The target is region 4 of Sigma-70 from Bacillota.

Target sequence: MDQIGDNNDDRNRLDEIALKEAIIGLDYREKNILKLCFFRGKTQVEVAQKIGISQAQVSRLEKGALRKIKKAL

Starting nanobody, numbered sequentially along the chain: EVQLVESGGGLVQPGGSLRLSCAASGFELEYAWLSWVRQAPGKGLEWIGRIDDEGDTNYNPSLKSLVTISRDNSKNTLYLQMNSLRAEDTATYYCARESFDNPSAFDIWGQGTTVTVSS

Backbone model:
């Protein structure tokens, strides 16, 4: 299901600031995994091959990074 | 298979320069933090410096004026340029990748390349 219903401009500005703060709290491994998975459209297997770690490690780091972002928002 | 292979070591005269290479395979080094480490005969490991995933370098302050770390992402190769070499720079030089699970540890090491500084 596609995400629908973007919100007012003030909420988007506050969410953007909070998201930037949460991303700053991630280490470089978490940032690169999220970038490759969500910005570059790579599967976890492709990310694992690119970075040279197991798919299980990618999954764990991705889940941890998303959890940190969720807590910060 | 993930590997790092150093090359370029050899005999060099005092005051000389040398560039070491570290070829990476099985991963793209641009997404990793990579370090150079050396070990002189009979001594412990000495960290030389690191290049991060953004290309920024950090060096051991005692070696900063003598070394430069760089990389070529298209060749998947890390470099260590050493200048003004002295006998005390005789060592085996290793490249190593920082662990994705533990940032204070290295999970992949090369076999090392030996540099001997002697007249």
């Amino acid at each position: 299901m596609d995400q629908i219903g973007d919100n007012n401009d003030d909420r988007n500005r506050l969410d953007e600031i909070a998201l930037k703060e949460a991303i700053i709290g991630l280490d470089y491994r978490e940032k690169n995994i999220l970038k490759l998975c969500f910005f570059r459209g790579k599967t976890q297997v492709e990310v694992a091959q690119k970075i040279g770690i197991s798919q299980a490690q990618v999954s764990r780091l991705e889940k941890g990074a998303l959890r940190k972002i969720k807590k910060a928002l | 298979e993930v590997q790092l292979v150093e090359s370029g070591g050899g005999l060099v005269q005092p005051g000389g320069s040398l560039r070491l290479s570290c070829a990476a395979s099985g991963f793209e080094l641009e997404y990793a933090w990579l370090s150079w480490v050396r070990q002189a005969p009979g001594k412990g490991l000495e960290w030389i410096g690191r290049i991060d995933d953004e290309g920024d370098t950090n060096y051991n302050p005692s070696l900063k004026s003598l070394v430069t770390i760089s990389r070529d992402n298209s060749k998947n190769t890390l470099y260590l340029q050493m200048n003004s070499l002295r006998a005390e720079d005789t060592a085996t030089y290793y490249c190593a990748r920082e662990s994705f699970d533990n940032p204070s540890a290295f999970d992949i090491w090369g076999q090392g390349t030996t540099v001997t500084v002697s007249s």

All structures and binding effects here are computed, and none has been tested experimentally.

Round 1 makes F100W and N102D in the binder's CDR3 loop. The starting design has no reliable placement on the target, so its contacts are unknown. How do these mutations affect the bound state?

Result: Its predicted stability is about the same. The variant cannot be placed either, and the starting design remains the baseline.

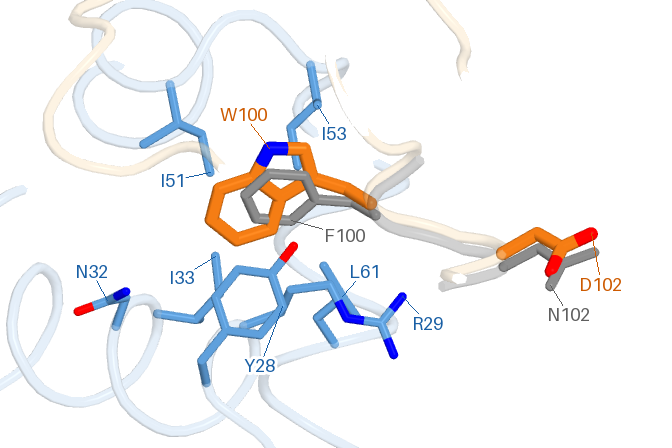
F100W and N102D near target Tyr28, Arg29 and Ile33, with old side chains gray, new ones orange and target residues blue. Here and below, any dashes link polar atoms that lie close in one sampled model; a bond that most other predictions lack is treated as absent in the text.

Round 2 tries S99D and D101P in the same loop. Does this variant outperform the baseline at binding?

Result: No, it is predicted to underperform. With neither design reliably placed, contacts cannot explain why.

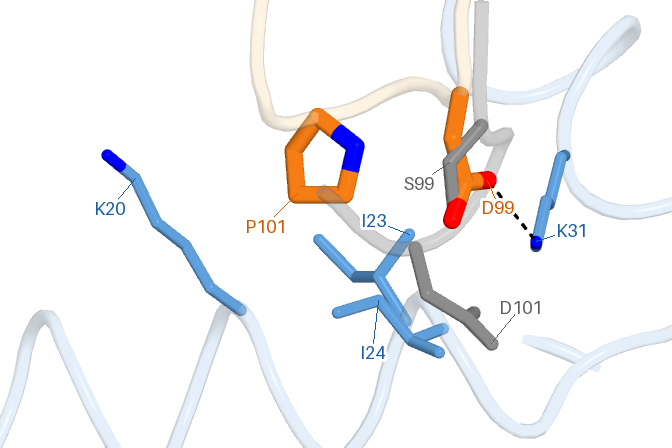
D101P and S99D near target Lys20, Ile23 and Ile24, with the old binder laid onto the new pose.

Round 3 combines L29I, A32S and W33V in CDR1 with F100W, again with no known contacts beforehand. A help, a hindrance, or neither?

Result: A predicted help, and the new baseline. A defined complex appears, with binder Trp100 nestled against target Arg29, Ile33, Ile51, Ile53 and Leu61 and making a backbone hydrogen bond to Arg29. Binder Val33 meets target Tyr28, while binder Ile29 and Ser32 make no consistent contact. Tryptophan plausibly suits this greasy patch, but it brought no gain alongside N102D, so the credit belongs to the combination.

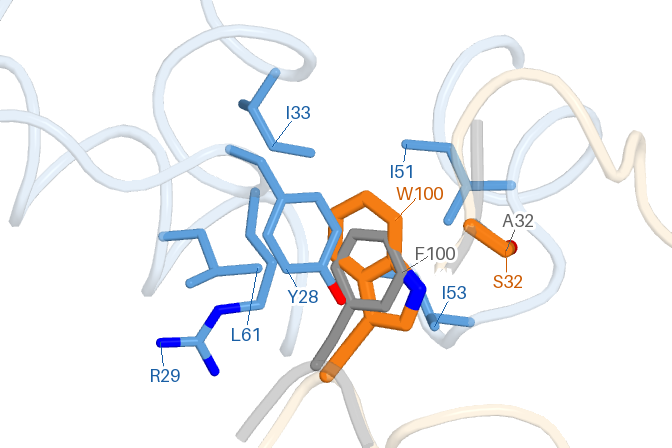
F100W and A32S with target Tyr28, Arg29, Ile33, Ile51, Ile53 and Leu61.

Round 4 makes G26L and F27W in CDR1. Binder Gly26 grazes target Gln49 and Gly52, and Phe27 rests on target Ile51. True or false: these mutations cost some binding.

Result: False; predicted binding rises greatly, and both join the baseline. Trp27 covers target Ile51 and Gly52, though binder Val2 loses its contact with the latter. Leu26 only brushes target Gln49, so the broader ring seems the likelier contributor, although neither mutation is tested alone.

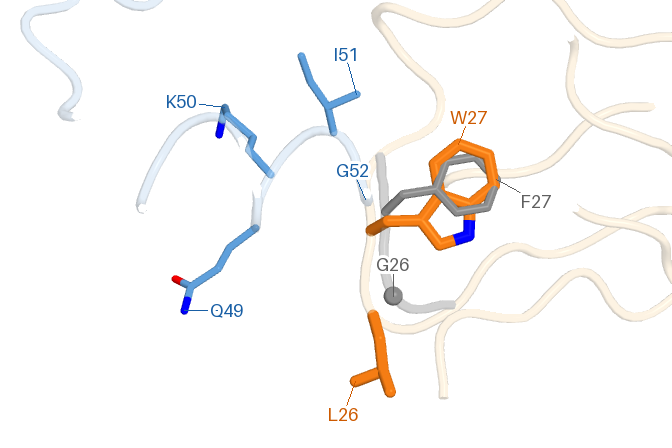
F27W and G26L with target Gln49, Lys50, Ile51 and Gly52.

Round 5 applies W27F and W100F to the tryptophans covering target Ile51, Gly52 and the greasy patch. What happens to the bound state?

Result: It is strongly destabilised in the model. Phe27 loses target Ile51, Phe100 trades target Ile33 for Tyr28, and binder Pro103 leaves target Arg29. The smaller rings probably fill these surfaces less fully.

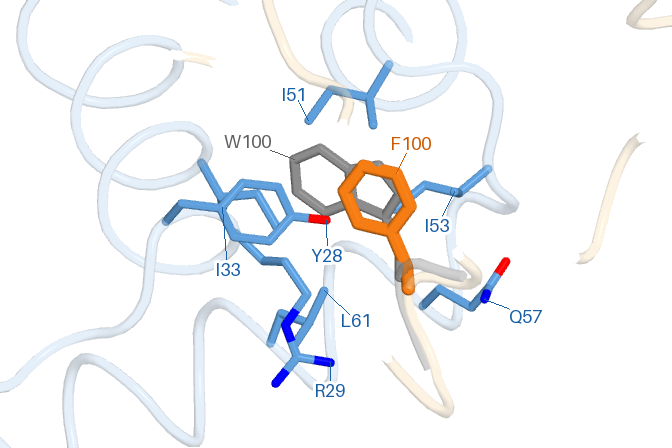
W100F among target Tyr28, Arg29, Ile33 and Leu61.

Round 6 brings V33N, R97T, S99G and P103Q. Binder Val33 sits against target Tyr28, and Arg97 hydrogen bonds to the target backbone at Ile51 and Gly52. Ser99 skims target Tyr28 and Arg29, and Pro103 leans on that arginine. Does the variant outperform the baseline?

Result: No, it is expected to bind far worse, and has no dependable placement. Threonine is probably too short to replace the arginine's bonds, but any of the four mutations could contribute.

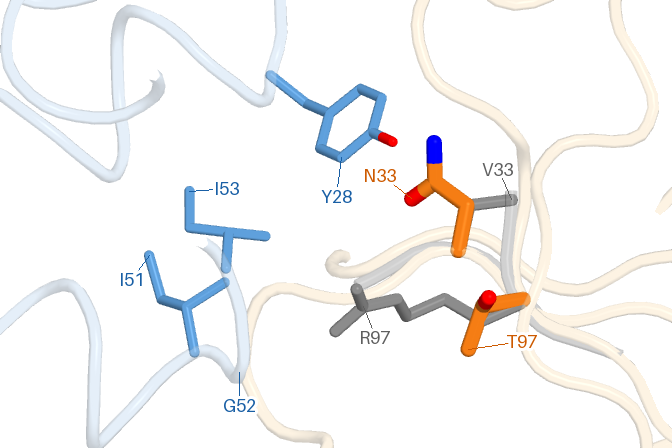
R97T and V33N near target Tyr28, Ile51 and Gly52, laid onto the earlier design's pose.

Round 7 pairs L26A with Y31I. Binder Leu26 brushes target Gln49, while Tyr31 lies against target Asn32, Leu36, Lys50 and Ile51, with a backbone hydrogen bond to Asn32. Help, hindrance, or neither?

Result: A major predicted hindrance, leaving no clear binding geometry. Branched isoleucine may be a poor substitute for a flat ring spanning that surface.

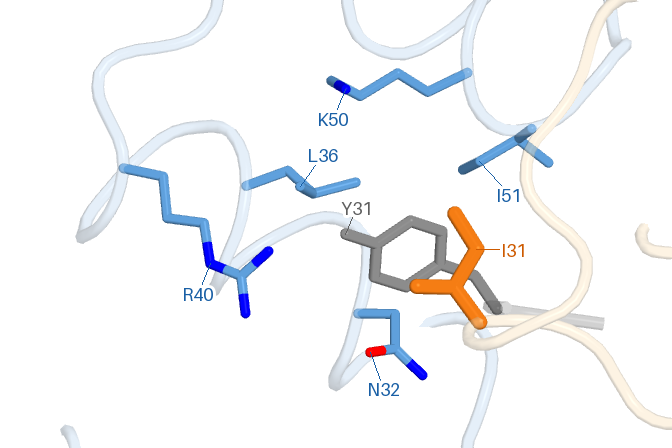
Y31I with target Asn32, Leu36, Lys50 and Ile51.

Round 8 changes CDR1 through W27L, Y31F, S32P and V33Y. Binder Trp27 and Tyr31 both contact target Ile51, while Val33 and, faintly, Ser32 touch target Tyr28. True or false: binding suffers.

Result: True, much predicted binding is lost, and the placement becomes uncertain. Proline could distort the loop, or the resized side chains could fit poorly.

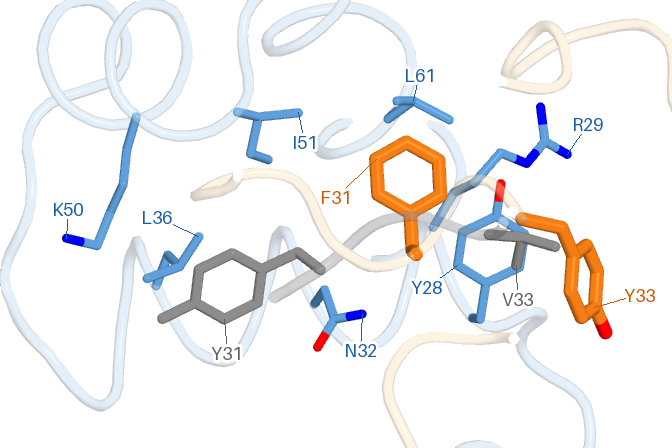
Y31F and V33Y near target Tyr28, Asn32 and Leu36, laid onto the earlier design's pose.

Round 9 tries Y31E, D53Y, R97K and D101E. Besides the binder's Tyr31 packing and Arg97 bonds, this involves Asp53 in CDR2, which touches target Tyr28 and hydrogen bonds to Asn32. Binder Asp101 hydrogen bonds to target Gln57 and forms a salt bridge with Arg60. How does the bound state respond?

Result: It is predicted to be greatly destabilised, with no trustworthy contacts to read. Putting a charge beside target Leu36 and Ile51 is one plausible cost.

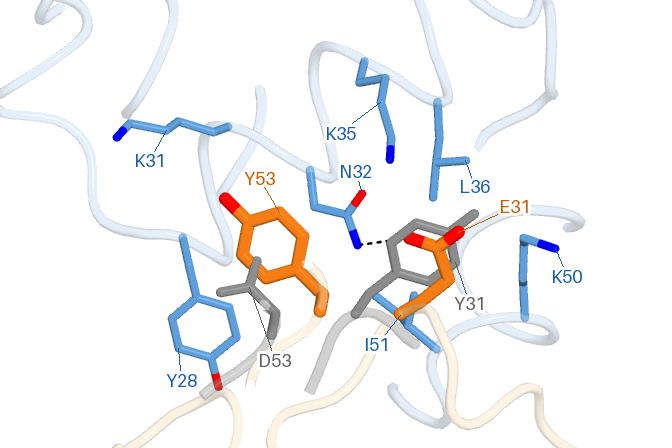
Y31E and D53Y with target Tyr28, Asn32, Leu36 and Ile51.

Round 10 makes Y31L, S32I, D53F and D101T. The first three binder positions face the target around Tyr28 and Asn32, and the fourth meets target Gln57 and Arg60. Does this variant beat the baseline?

Result: No, its computed binding is far worse, and it finds no settled position. Extra hydrophobicity apparently cannot replace the original shapes and polar bonds.

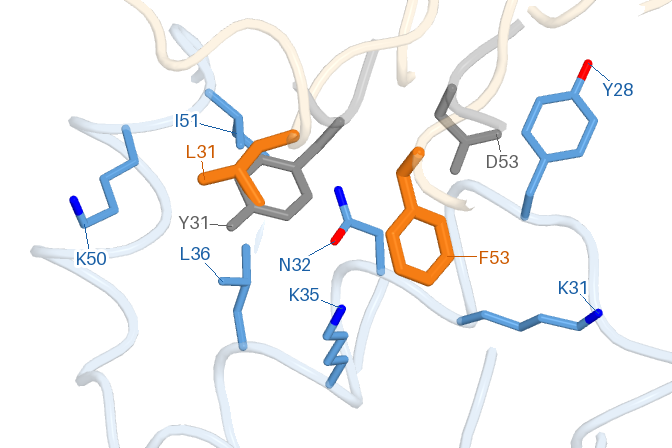
Y31L and D53F with target Tyr28, Asn32 and Leu36.

Round 11 combines E28R and V33G. Binder Glu28 holds target Lys50 through packing, a salt bridge and a hydrogen bond between backbones, while Val33 contacts target Tyr28. What is the verdict: help, hindrance, or neither?

Result: A large hindrance in the prediction, with no reliable complex. Arginine may repel the lysine, and glycine leaves no side chain to meet the tyrosine.

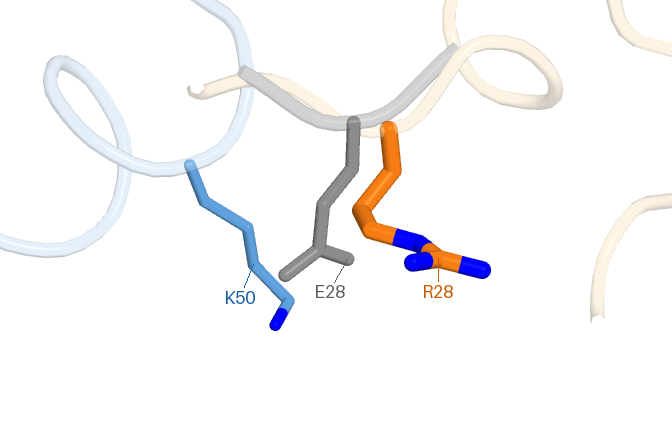
E28R beside target Lys50, laid onto the earlier design's pose.

Round 12 makes W27F, I29L, V33W and W100F. Both binder tryptophans contact target Ile51, Val33 meets target Tyr28, and Ile29 has no regular partner. True or false: this costs binding.

Result: True, predicted binding falls sharply. Phe27 and Trp33 keep their predecessors' partners, but Phe100 loses target Ile33 and Leu61, and binder Glu98 loses a hydrogen bond to target Tyr28. Thinner coverage of the greasy patch may again matter.

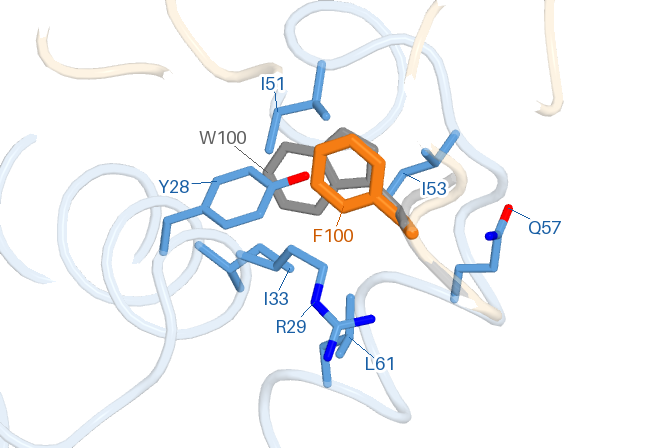
W100F with target Arg29, Ile33, Ile53 and Leu61.

Round 13 puts D101H and P103E in CDR3. Binder Asp101 bonds to target Gln57 and Arg60, and Pro103 rests on target Arg29. What is the impact on the bound state?

Result: It is stabilised in the model, and both mutations enter the baseline. His101 lies against target Gln57 without the old hydrogen bond or salt bridge, and Glu103 has no lasting contact. Binder Ser99 gains a backbone hydrogen bond to target Arg29, while Trp100 switches its own from Arg29 to target Gln57. The loop may sit more comfortably, though the contacts do not fully explain the gain.

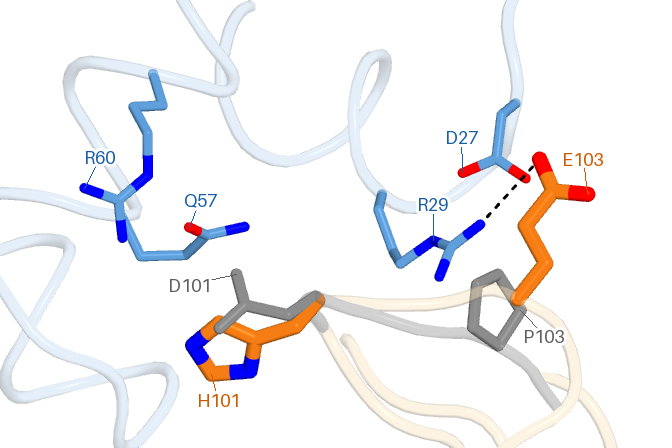
D101H and P103E with target Asp27, Arg29, Gln57 and Arg60.

Round 14 tries W27F, V33W, W100F and N102D. The first three binder positions cover target Tyr28 and the surface around Ile51, while Asn102 grazes target Arg29. Does the variant outperform the baseline?

Result: No, it is predicted to fall far short. Phe27 merely skims the target, Phe100 loses target Ile33 and Ile51, and Asp102 has no stable partner. Binder Tyr31 also loses its bond to target Asn32, suggesting a generally looser fit.

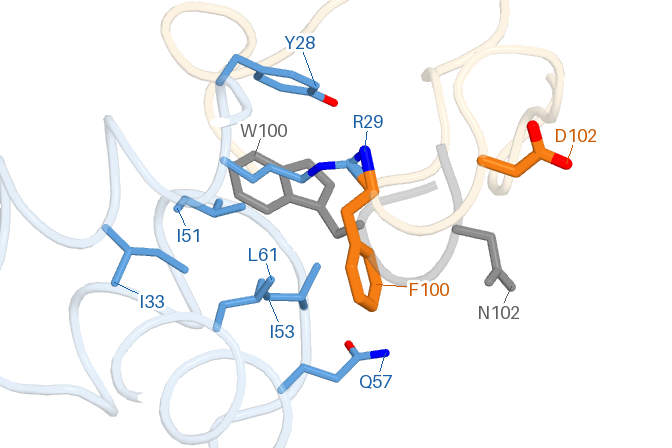
W100F and N102D near target Arg29, Ile33 and Gln57.

Round 15 pairs Y31F with R97G. Binder Tyr31 contacts target Asn32, Leu36 and Ile51, and Arg97 bonds to the target backbone at Ile51 and Gly52. Do they help, hinder, or neither?

Result: They greatly hinder predicted binding, and the placement is unresolved. Glycine cannot supply arginine's side-chain bonds, a likely cost, though the missing tyrosine hydroxyl could also matter.

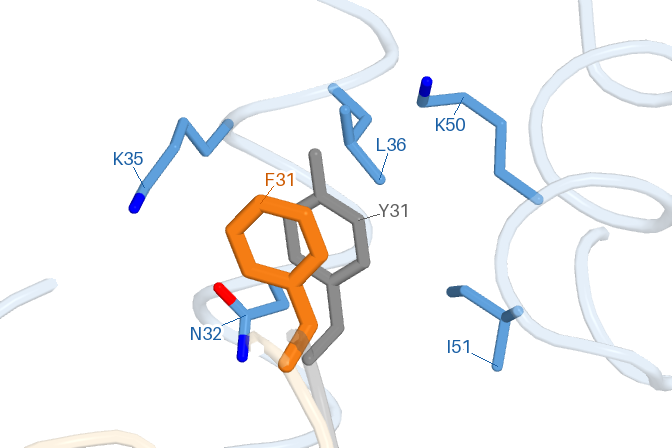
Y31F near target Asn32, Leu36 and Ile51, laid onto the earlier design's pose.

Round 16 makes L26G, W27F, V33W and W100F. In order, these binder residues touch target Gln49 (lightly), Ile51 and Gly52, Tyr28, and the greasy patch. True or false: some binding is lost.

Result: True, and the computed loss is large. Trp33 still meets target Tyr28, but Phe27 makes only glancing contacts, and Phe100 loses target Ile33 and the Gln57 bond. Binder Tyr31 loses its hydrogen bond too. Smaller rings again seem to fit less snugly.

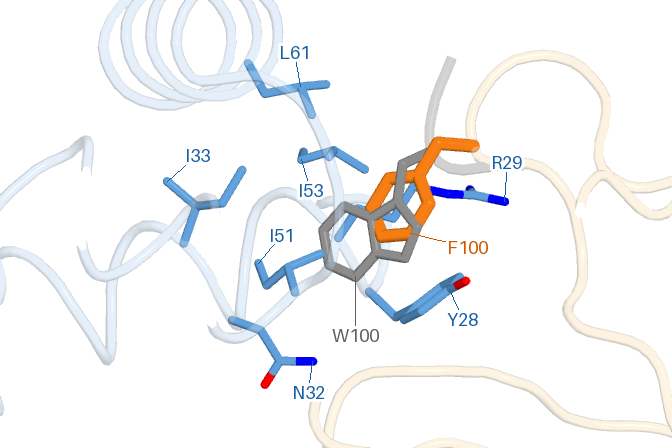
W100F with target Arg29, Ile33, Ile51 and Ile53.

The best design comes from round 13 and is predicted to bind far better than the start. It carries G26L, F27W, L29I, A32S, W33V, F100W, D101H and P103E.

Final sequence: EVQLVESGGGLVQPGGSLRLSCAASLWEIEYSVLSWVRQAPGKGLEWIGRIDDEGDTNYNPSLKSLVTISRDNSKNTLYLQMNSLRAEDTATYYCARESWHNESAFDIWGQGTTVTVSS

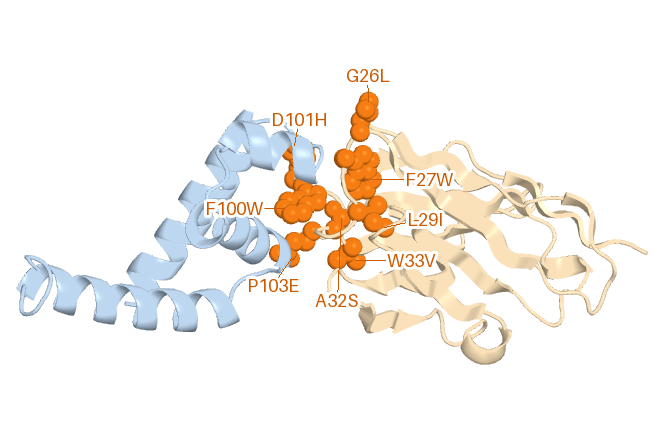
The final complex, with the target pale blue, the binder pale orange and side chains that differ from the start as orange spheres.

For this target, the predictions favor two broad rings on the binder: Trp100 over target Ile33, Ile51, Ile53 and Leu61, and Trp27 across target Ile51 and Gly52. Alongside them, they favor aromatic Tyr31 against target Asn32 and Leu36, and compact Val33 against target Tyr28.

The preferred polar contacts pair acidic Glu28 with target Lys50, Asp53 with target Asn32, and the long side chain of Arg97 with the target's loop backbone. Binder Ser99 adds a backbone bond to target Arg29, and His101 with Glu103 is favored even without the salt bridge to target Arg60.

The predictions argue against shrinking both tryptophans, and against combinations that replace binder Tyr31, Val33 or Arg97 or reverse the charge of Glu28. Every round changes several residues, so each position's individual importance remains an inference.